# Mutating a nanobody against a Single Cache domain-containing protein

The target, a Single Cache domain-containing protein: MKRFALIFLALLSSMIFPNAYADNPSDAIDMVEKGLAYVKKNSIEALIKEVNNKNPEFVKGEIYLVVRSIDGTTMAHPVNPKLIGKNMIVLPDADGKLFRKEIVEGAKSKGKGWVDYRYNNPVTKQLENKSTYYVRSGDYTLEAGIYKGN

The starting binder, a nanobody (VHH): DVQLVESGGGLVQPGGSLRLSCAASGRSISNLMVGWFRQAPGKEREFIGAILWRKGKTYYALSEKGRFTISRDNSKNTLYLQMNSLRPEDTAVYYCAATSDPSSFDPEAIDYWGQGTLVTVSS

Backbone model:
Amino acid sequence: MKRFALIFLALLSSMIFPNAYADNPSDAIDMVEKGLAYVKKNSIEALIKEVNNKNPEFVKGEIYLVVRSIDGTTMAHPVNPKLIGKNMIVLPDADGKLFRKEIVEGAKSKGKGWVDYRYNNPVTKQLENKSTYYVRSGDYTLEAGIYKGN
Amino acid sequence: DVQLVESGGGLVQPGGSLRLSCAASGRSISNLMVGWFRQAPGKEREFIGAILWRKGKTYYALSEKGRFTISRDNSKNTLYLQMNSLRPEDTAVYYCAATSDPSSFDPEAIDYWGQGTLVTVSS
């Protein structure tokens, strides 16, 4: 009886806390910093290639690196390759926020920052609240986001 | 489900104007982005612009330079595309589309499509 109660409590714990995998802001920062270190050692063109080839250093579940040109063109996206080569700064999130435009403008003016928006989570397949950290690297931004739950 | 029915396509001379309509029925579209794509023969579907229905705010493709205007009539559940100064390269099938996640506006991720209406710009 006590051993079954422990098993049920563990299962109930995972069911009660659906956000047990909630990301920390440091997960986004660490992903972008790995990208920046890679650029310093190699090049931005090399990073773009590695991200688009889904190098596991730059894609870890729902945490992944995106590279965008400062004009807004998606250069690397490991989750949705159909976005590569597209400039989507005019597309809003579900709440009307032009988050990509905010990233590009913030990168130009401040060099780094955070943006909050709604985006599909590739792990849960749900539209979720996301916060993305971005840092300018030359004519590009390196970006990684965390999902904050609803 | 949402049904989208486009109308107003046809033959028009270069420099002419045309207004397309997209009548929506079925489920409420108030939480959707509703917009227009077009597809010329042998090309991919190209985003033109859209309206976030509840807020009434419009968003246009970067390539769009003010010849086309999107509007809605909320009481009729109808989206419009006003096309002015039409050119032969505007010849395409025009599609109404609706989605709950507009951030990619990827044709394969669109929740609802209309059947399309043909616009031919020719002398």
């Amino acid at each position: 009886m006590k051993r079954f109660a422990l098993i049920f409590l563990a299962l109930l714990s995972s069911m009660i806390f659906p956000n047990a995998y909630a990301d920390n802001p440091s997960d986004a920062i660490d992903m972008v910093e790995k990208g920046l270190a890679y650029v310093k050692k190699n090049s931005i063109e090399a990073l773009i290639k590695e991200v688009n080839n889904k190098n596991p250093e730059f894609v870890k579940g729902e945490i992944y690196l995106v590279v965008r040109s400062i004009d807004g063109t998606t250069m690397a996206h490991p989750v949705n390759p159909k976005l590569i080569g597209k400039n989507m700064i005019v597309l809003p999130d579900a709440d009307g926020k032009l988050f990509r435009k905010e990233i590009v403008e913030g990168a130009k003016s401040k060099g780094k920052g955070w943006v909050d928006y709604r985006y599909n989570n590739p792990v849960t397949k749900q539209l979720e609240n996301k916060s993305t950290y971005y840092v300018r690297s030359g004519d590009y931004t390196l970006e990684a986001g965390i999902y904050k739950g609803n | 489900d949402v049904q989208l029915v486009e109308s107003g396509g046809g033959l028009v001379q270069p420099g002419g104007s045309l207004r397309l309509s997209c009548a929506a029925s079925g489920r409420s579209i108030s939480n959707l982005m509703v917009g227009w794509f077009r597809q010329a023969p042998g090309k991919e579907r190209e985003f033109i612009g859209a309206i976030l229905w509840r807020k009434g705010k419009t968003y246009y493709a970067l390539s769009e330079k003010g010849r086309f205007t999107i509007s809605r009539d909320n009481s009729k559940n109808t989206l419009y595309l006003q096309m002015n100064s039409l050119r032969p390269e505007d010849t395409a099938v025009y599609y109404c589309a609706a989605t709950s996640d507009p951030s990619s506006f990827d044709p394969e991720a669109i929740d609802y499509w209309g059947q399309g209406t043909l616009v031919t710009v020719s002398s």

The site consists mostly of target loops, including a stretch from Lys86 to Gly96 with hydrophobic Met88, Leu91 and Pro92 and acidic Asp93 and Asp95. Helices contribute Lys82, Leu83, Phe99 and Arg100, and a strand supplies Tyr119. The nanobody meets this surface with its three binding loops, CDR1 to CDR3, and part of its framework. Numbering is sequential along each chain and follows no antibody scheme.

All structures and binding outcomes here are computational predictions, and none comes from an experiment.

## Proline 102 to alanine

What does alanine do at this CDR3 position? The variant is predicted to bind much more weakly, so the starting design remains the running best. Pro102 rests against the target's Pro92, Asp93 and Ala94, whereas the alanine variant cannot be placed reliably. Proline's ring may supply both packing and loop shape.

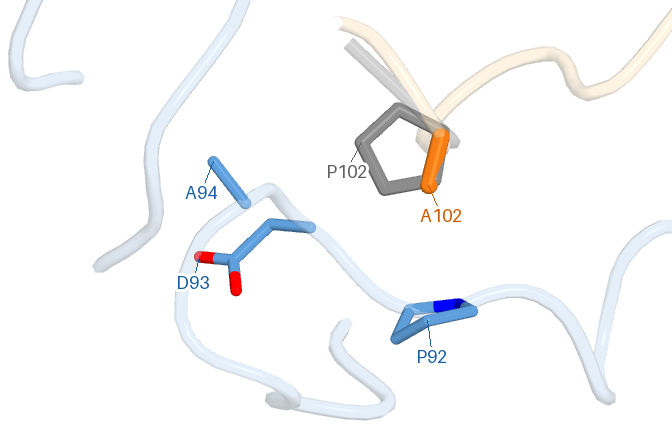
Proline 102 to alanine, with the old side chain gray, the new one orange, and target Pro92, Asp93 and Ala94 blue. Only one of the repeated predictions is pictured each time, with dashes for its possible hydrogen bonds; the text counts only contacts that most of the models share.

## Lysine 55 to isoleucine

How does CDR2 respond to losing a positive charge? This variant is predicted to bind far more tightly and becomes the running best. Lys55 lies against target Asp95 and hydrogen-bonds to its backbone, while Ile55 only grazes Asp95 and Gly96. These sparser contacts do not explain the gain.

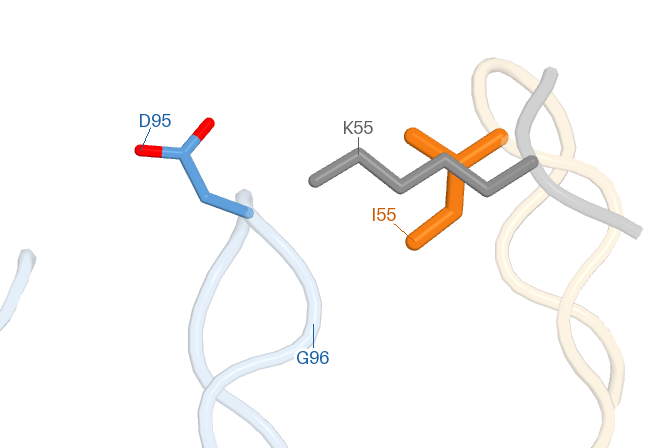
Lysine 55 to isoleucine, beside target Asp95 and Gly96.

## Serine 103 to valine

Does a branched side chain suit this spot in CDR3? Valine is predicted to destabilize the complex greatly. The backbone of Ser103 hydrogen-bonds to the target's Pro92 backbone and to Arg100, and the residue nestles against Phe99 and Tyr119. Valine yields no dependable binding geometry, perhaps because branching so near the main chain disturbs those bonds.

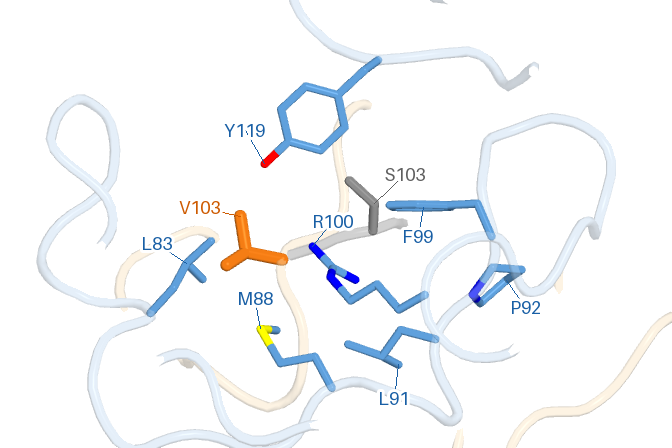
Serine 103 to valine, overlaid on the earlier design's pose, with target Pro92, Phe99, Arg100 and Tyr119.

## Serine 103 to tyrosine

What about an aromatic ring there? Tyrosine underperforms the running best by a wide margin in silico. Serine's backbone bonds give way to an uncertain placement, suggesting that a rigid ring fits poorly beside target Phe99 and Tyr119.

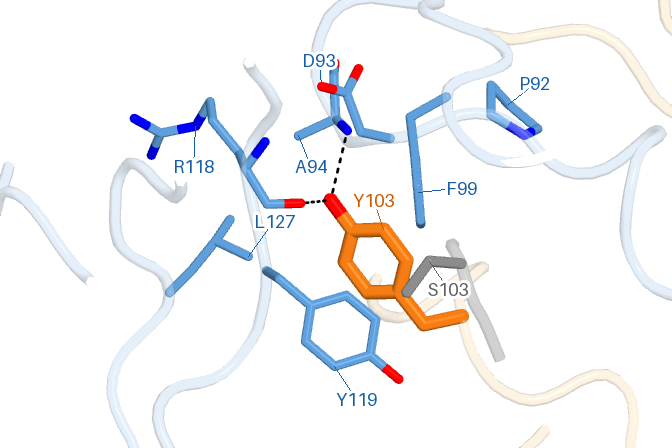
Serine 103 to tyrosine, near target Pro92, Phe99 and Tyr119.

## Leucine 52 to isoleucine

Does moving a methyl branch in CDR2 matter? The variant is expected to be a much weaker binder. Leu52 leans on target Ala94, whereas Ile52 meets Pro92. Both are hydrophobic, so shape probably matters, although the shifted contact hardly explains so large a loss.

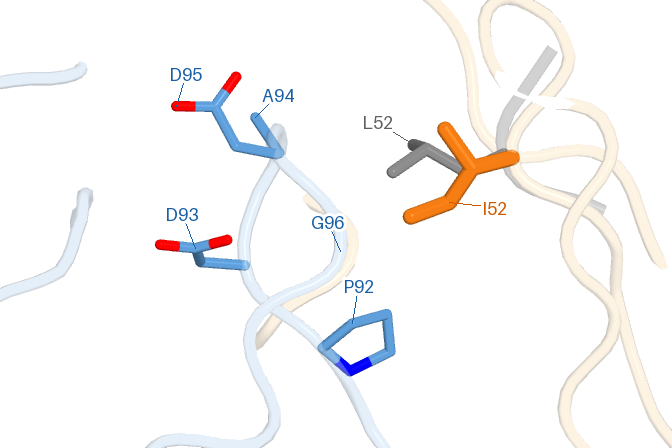
Leucine 52 to isoleucine, along the target loop from Pro92 to Gly96.

## Threonine 99 to serine and serine 104 to glutamate

How do these CDR3 mutations fare together? The pair is predicted to stabilize the complex, and both join the running best. Ser104 only brushes the target, but Glu104 hydrogen-bonds to its Asn80 and Tyr119, forms a salt bridge with Lys82 and rests on Leu83. Binder position 99 makes no lasting contact either way. The carboxylate is the likelier contributor, though neither mutation is tested alone.

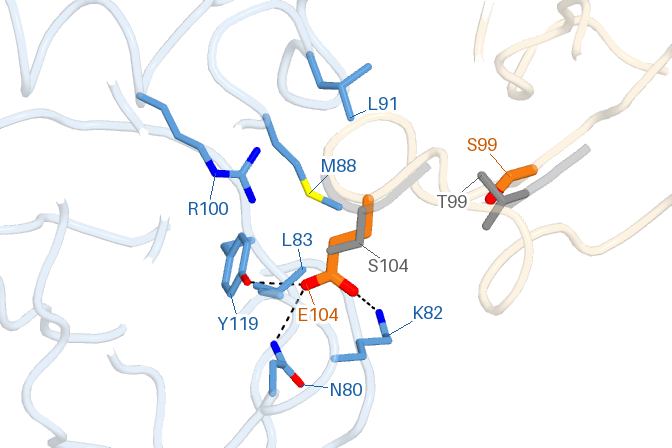
Serine 104 to glutamate and threonine 99 to serine, with target Asn80, Lys82, Leu83 and Tyr119.

## Aspartate 101 to tryptophan and serine 103 to aspartate

What if CDR3 gains a large ring and relocates an acid? Predicted binding is much weaker than for the running best. Beforehand, Asp101 skims target Asn120 and Ser103 bonds to Pro92 and Arg100. Afterwards the nanobody has no reliable placement, and either mutation could be responsible.

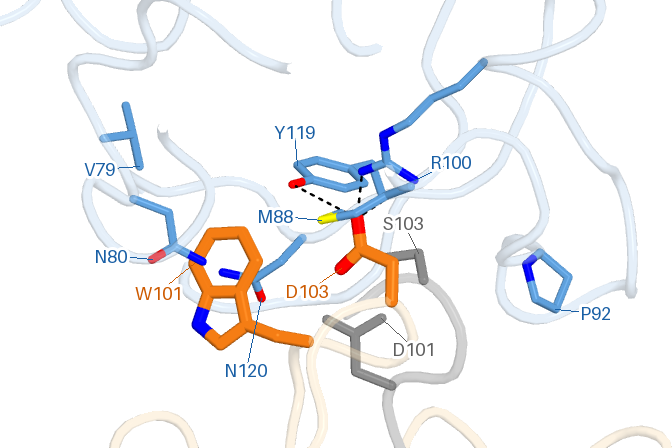
Serine 103 to aspartate and aspartate 101 to tryptophan, with target Pro92, Arg100, Tyr119 and Asn120.

## Serine 103 to glycine and glutamate 104 to leucine

What follows from replacing two neighboring polar residues? The variant underperforms in silico. Gly103 keeps the backbone bonds but loses contact with target Phe99. Leu104 still meets target Leu83 but cannot make glutamate's hydrogen bonds or salt bridge. Those losses, or glycine's flexibility, may outweigh the firmer contact between binder Leu52 and target Ala94.

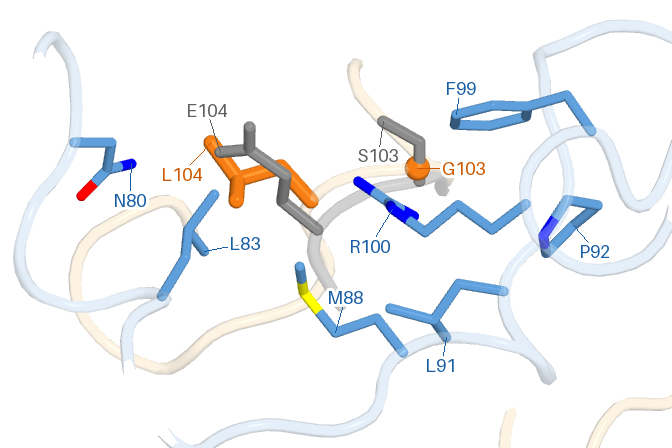
Serine 103 to glycine and glutamate 104 to leucine, among target Asn80, Leu83, Pro92, Phe99 and Arg100.

## Leucine 52 to asparagine

How does a polar amide compare with leucine in CDR2? It is predicted to destabilize the complex severely. In the running best, Leu52 lightly touches the target from Asp93 to Gly96, while Asn52 brushes only Asp93 and Ala94. Such faint contacts explain little, but alongside isoleucine this suggests that both shape and hydrophobicity count.

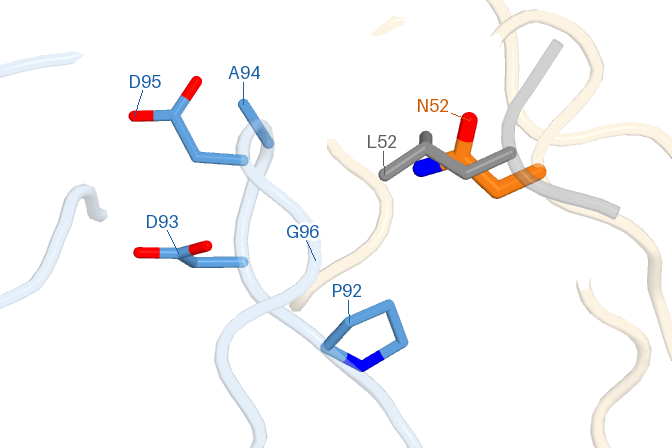
Leucine 52 to asparagine, facing target Pro92 through Gly96.

## Aspartate 106 to glutamine

What does neutralizing this CDR3 acid do? Predicted binding is about the same, and the running best stays. Both residues lie against target Lys86 and Met88, but only aspartate forms a salt bridge with Lys86. That charge pair therefore seems dispensable.

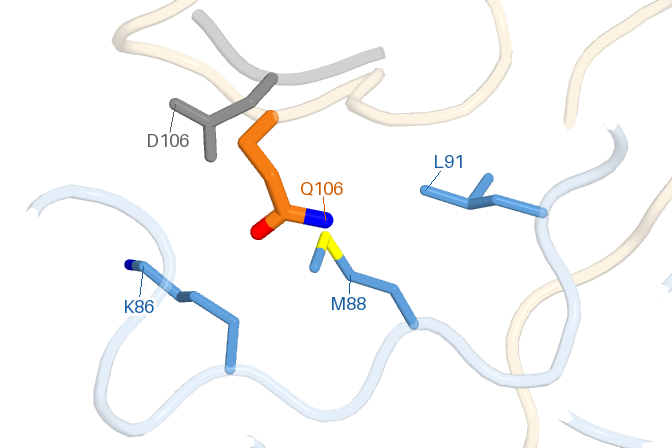
Aspartate 106 to glutamine, with target Lys86, Met88 and Leu91.

## Leucine 52 to arginine and serine 103 to tyrosine

What happens when CDR2 and CDR3 both gain bulk? This variant is expected to be a far weaker binder. Leucine's light touch on the target loop and serine's backbone bonds are replaced by a pose too uncertain to interpret. Tyrosine alone already causes a large predicted loss, so arginine's share is unknown.

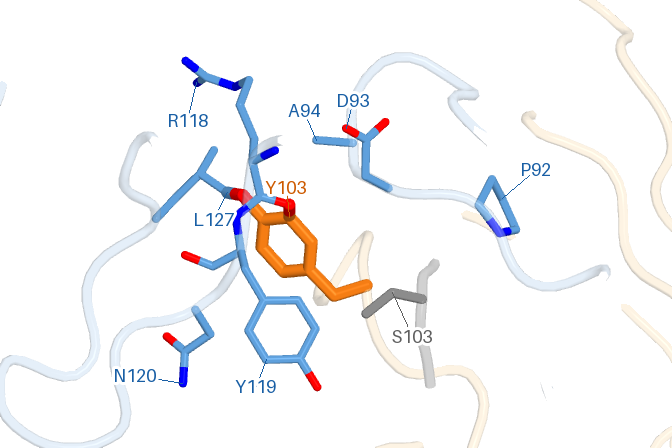
Serine 103 to tyrosine, with target Pro92, Tyr119 and Asn120.

## Tyrosine 59 to phenylalanine and proline 102 to methionine

What comes of removing a CDR2 hydroxyl and a CDR3 ring? The variant is predicted to bind much more weakly. Phe59 cannot make tyrosine's hydrogen bond to the target's Gly96 backbone, and it trades Leu98 for Leu91 while keeping Pro92. Met102 presses on target Ala94, which proline now only grazes.

Elsewhere, binder Met33 and Phe47 lose their respective contacts with target Pro92 and Leu91, and Ser103 loses its backbone bond to Pro92. Binder Leu52 and Lys57 pick up target Pro92 and Gly96. The interface appears to shift broadly, and neither mutation can be singled out.

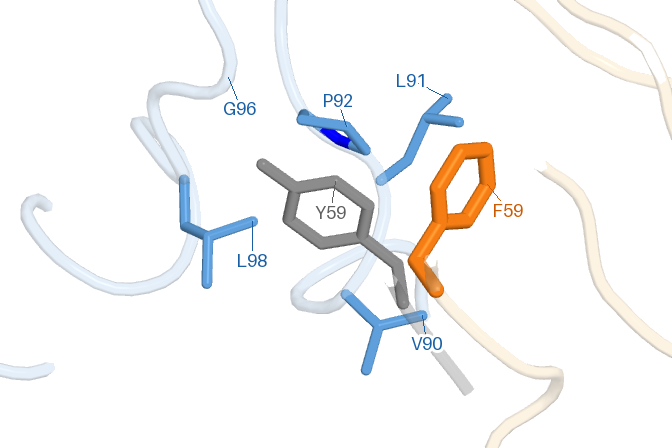
Tyrosine 59 to phenylalanine, beside target Leu91, Pro92, Gly96 and Leu98.

## Aspartate 106 to isoleucine

How does a hydrophobic residue fare at this CDR3 position? Isoleucine outperforms the running best in silico and is carried forward. It gives up the salt bridge, keeps contact with target Lys86 and Met88, and adds Lys82, which binder Ala109 now meets too. Methionine and the hydrocarbon stems of lysines offer a nonpolar surface, which may suit isoleucine better than aspartate or glutamine.

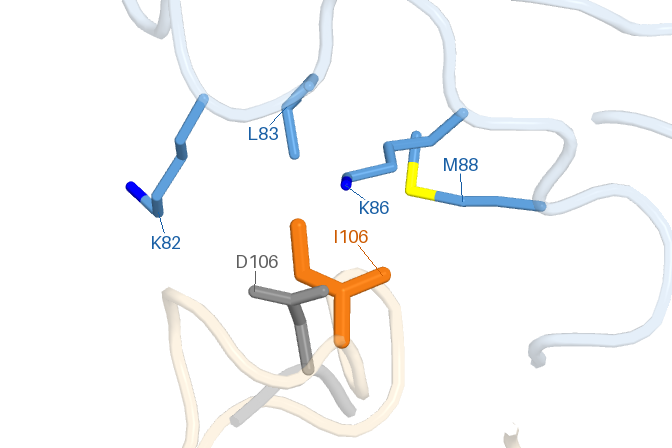
Aspartate 106 to isoleucine, with target Lys82, Leu83, Lys86 and Met88.

## Proline 102 to leucine

Can leucine stand in for the CDR3 proline? The variant is expected to be a weaker binder. Proline skims the target from Leu91 to Ala94, while leucine settles on Ala94. Neighboring Ser103 still hydrogen-bonds to target Pro92, but no longer backbone to backbone. As with alanine, losing proline may alter the loop's shape.

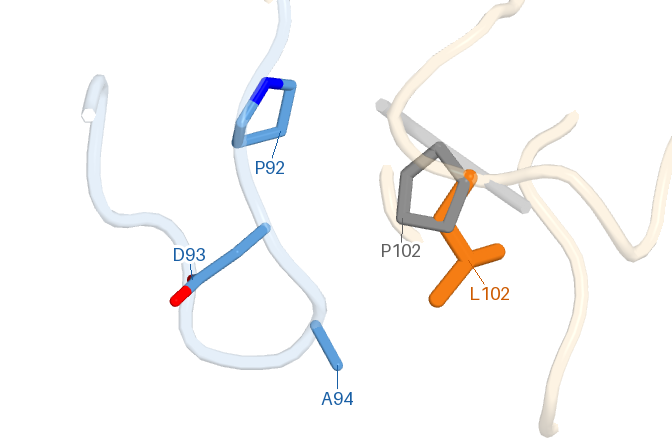
Proline 102 to leucine, near target Pro92, Asp93 and Ala94.

## Glutamate 104 to aspartate

Does the length of this CDR3 acid matter? The two perform about equally in silico, so glutamate stays. Asp104 retains the hydrogen bonds to target Asn80 and Tyr119, rests on Tyr119 as well as Leu83, and moves the salt bridge from Lys82 to Arg100. Either acid can apparently find a positive partner.

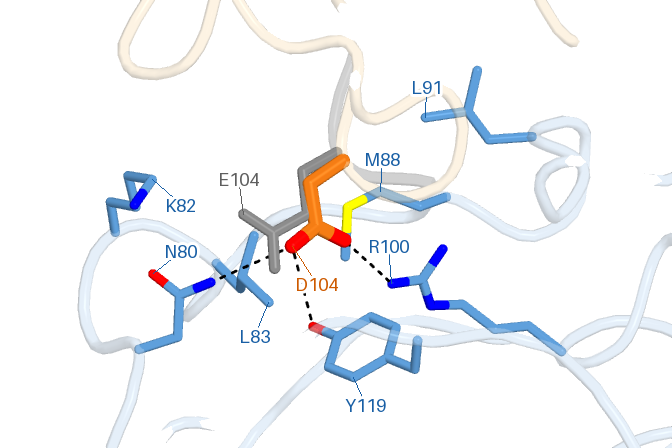
Glutamate 104 to aspartate, among target Asn80, Lys82, Arg100 and Tyr119.

## Phenylalanine 105 to isoleucine

What if an aliphatic side chain replaces this CDR3 ring? The mutation is predicted to destabilize the complex. Both residues sit against target Leu91, so the contacts offer no clear reason, though the broader ring may cover it better.

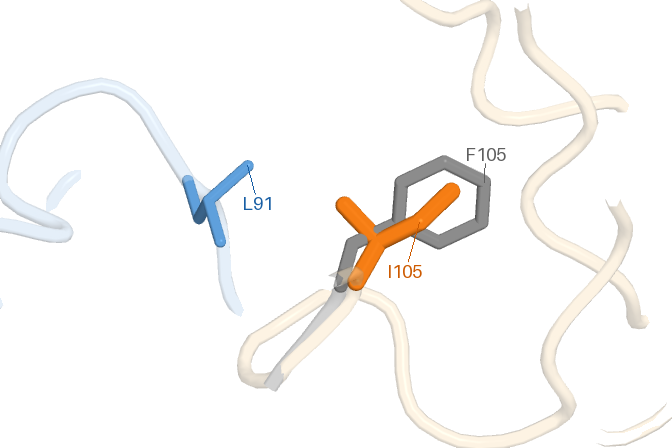
Phenylalanine 105 to isoleucine, beside target Leu91.

## Glutamate 108 to aspartate

How does shortening an acid later in CDR3 play out? Expected binding is essentially unchanged, and the running best stands. Asp108 keeps contact with target Lys82 but drops the salt bridge to Lys86, again suggesting that pairing with this charge adds little.

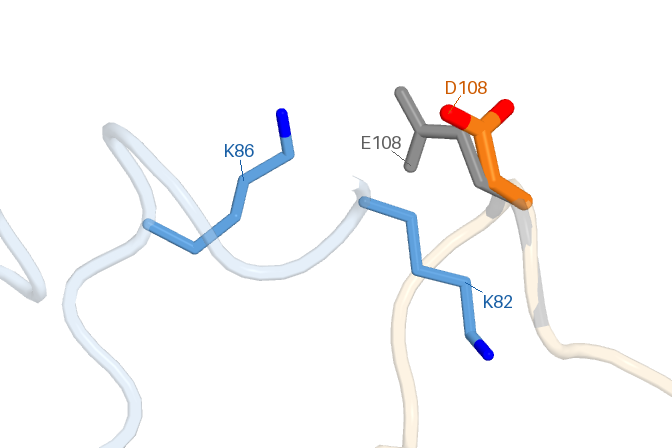
Glutamate 108 to aspartate, with target Lys82 and Lys86.

## Serine 103 to glutamine

What does a long, flexible amide do here? The variant is predicted to bind about as tightly as the running best, which keeps serine. Gln103 preserves the backbone bonds to target Pro92 and Arg100 and the packing against Phe99 and Tyr119. It adds a hydrogen bond to Asn120, and binder Glu104 settles against Tyr119, without evident benefit. Size alone thus seems unable to explain the valine and tyrosine results.

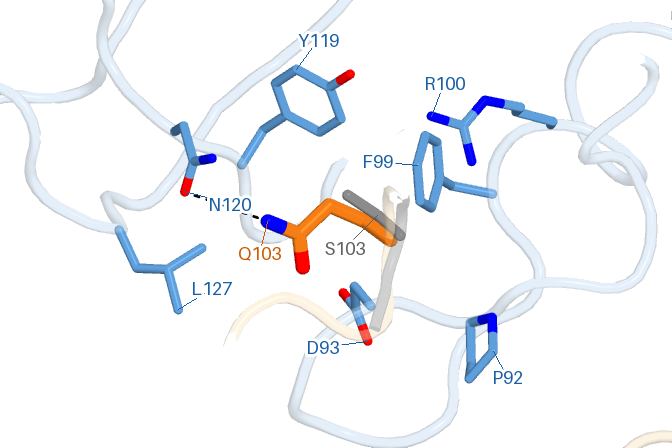
Serine 103 to glutamine, with target Pro92, Phe99, Arg100, Tyr119 and Asn120.

## The overall best design

The best design carries lysine 55 to isoleucine, threonine 99 to serine, serine 104 to glutamate and aspartate 106 to isoleucine. It is predicted to bind far more tightly than the start, with a confidently modelled interface.

Its sequence: DVQLVESGGGLVQPGGSLRLSCAASGRSISNLMVGWFRQAPGKEREFIGAILWRIGKTYYALSEKGRFTISRDNSKNTLYLQMNSLRPEDTAVYYCAASSDPSEFIPEAIDYWGQGTLVTVSS

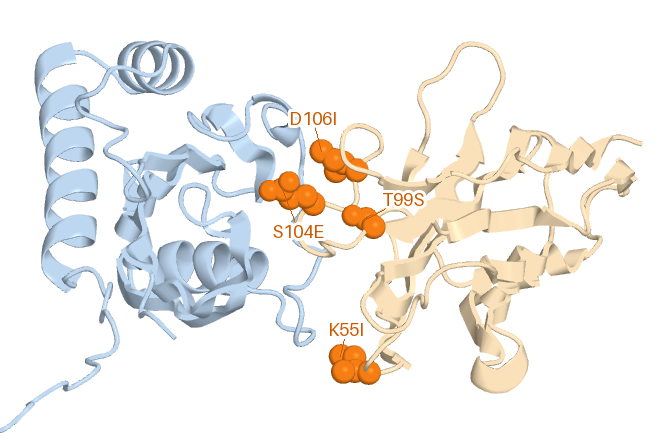
The whole final complex, with the target pale blue, the binder pale orange and the side chains that differ from the start as orange spheres.

## What this target wants from a binder

The predictions favor a close fit around target Leu91 and Pro92. Binder Phe47 and Phe105 cover the leucine, Met33 and Tyr59 meet the proline, and Leu62 rests on nearby Ile89 and Val90. Further along, binder Tyr59 bonds to the Gly96 backbone and Arg54 pairs with Asp95. In CDR2, leucine is preferred at 52, and isoleucine over lysine at 55.

In CDR3, the predictions favor proline at 102, serine or glutamine at 103 with the backbone bonds intact, either acid at 104, phenylalanine at 105 and hydrophobic isoleucine at 106. Individual salt bridges to target Lys86 appear optional. The predictions argue against replacing Pro102, putting valine or tyrosine at 103, using isoleucine or asparagine at 52, or exchanging the ring at 105 for isoleucine.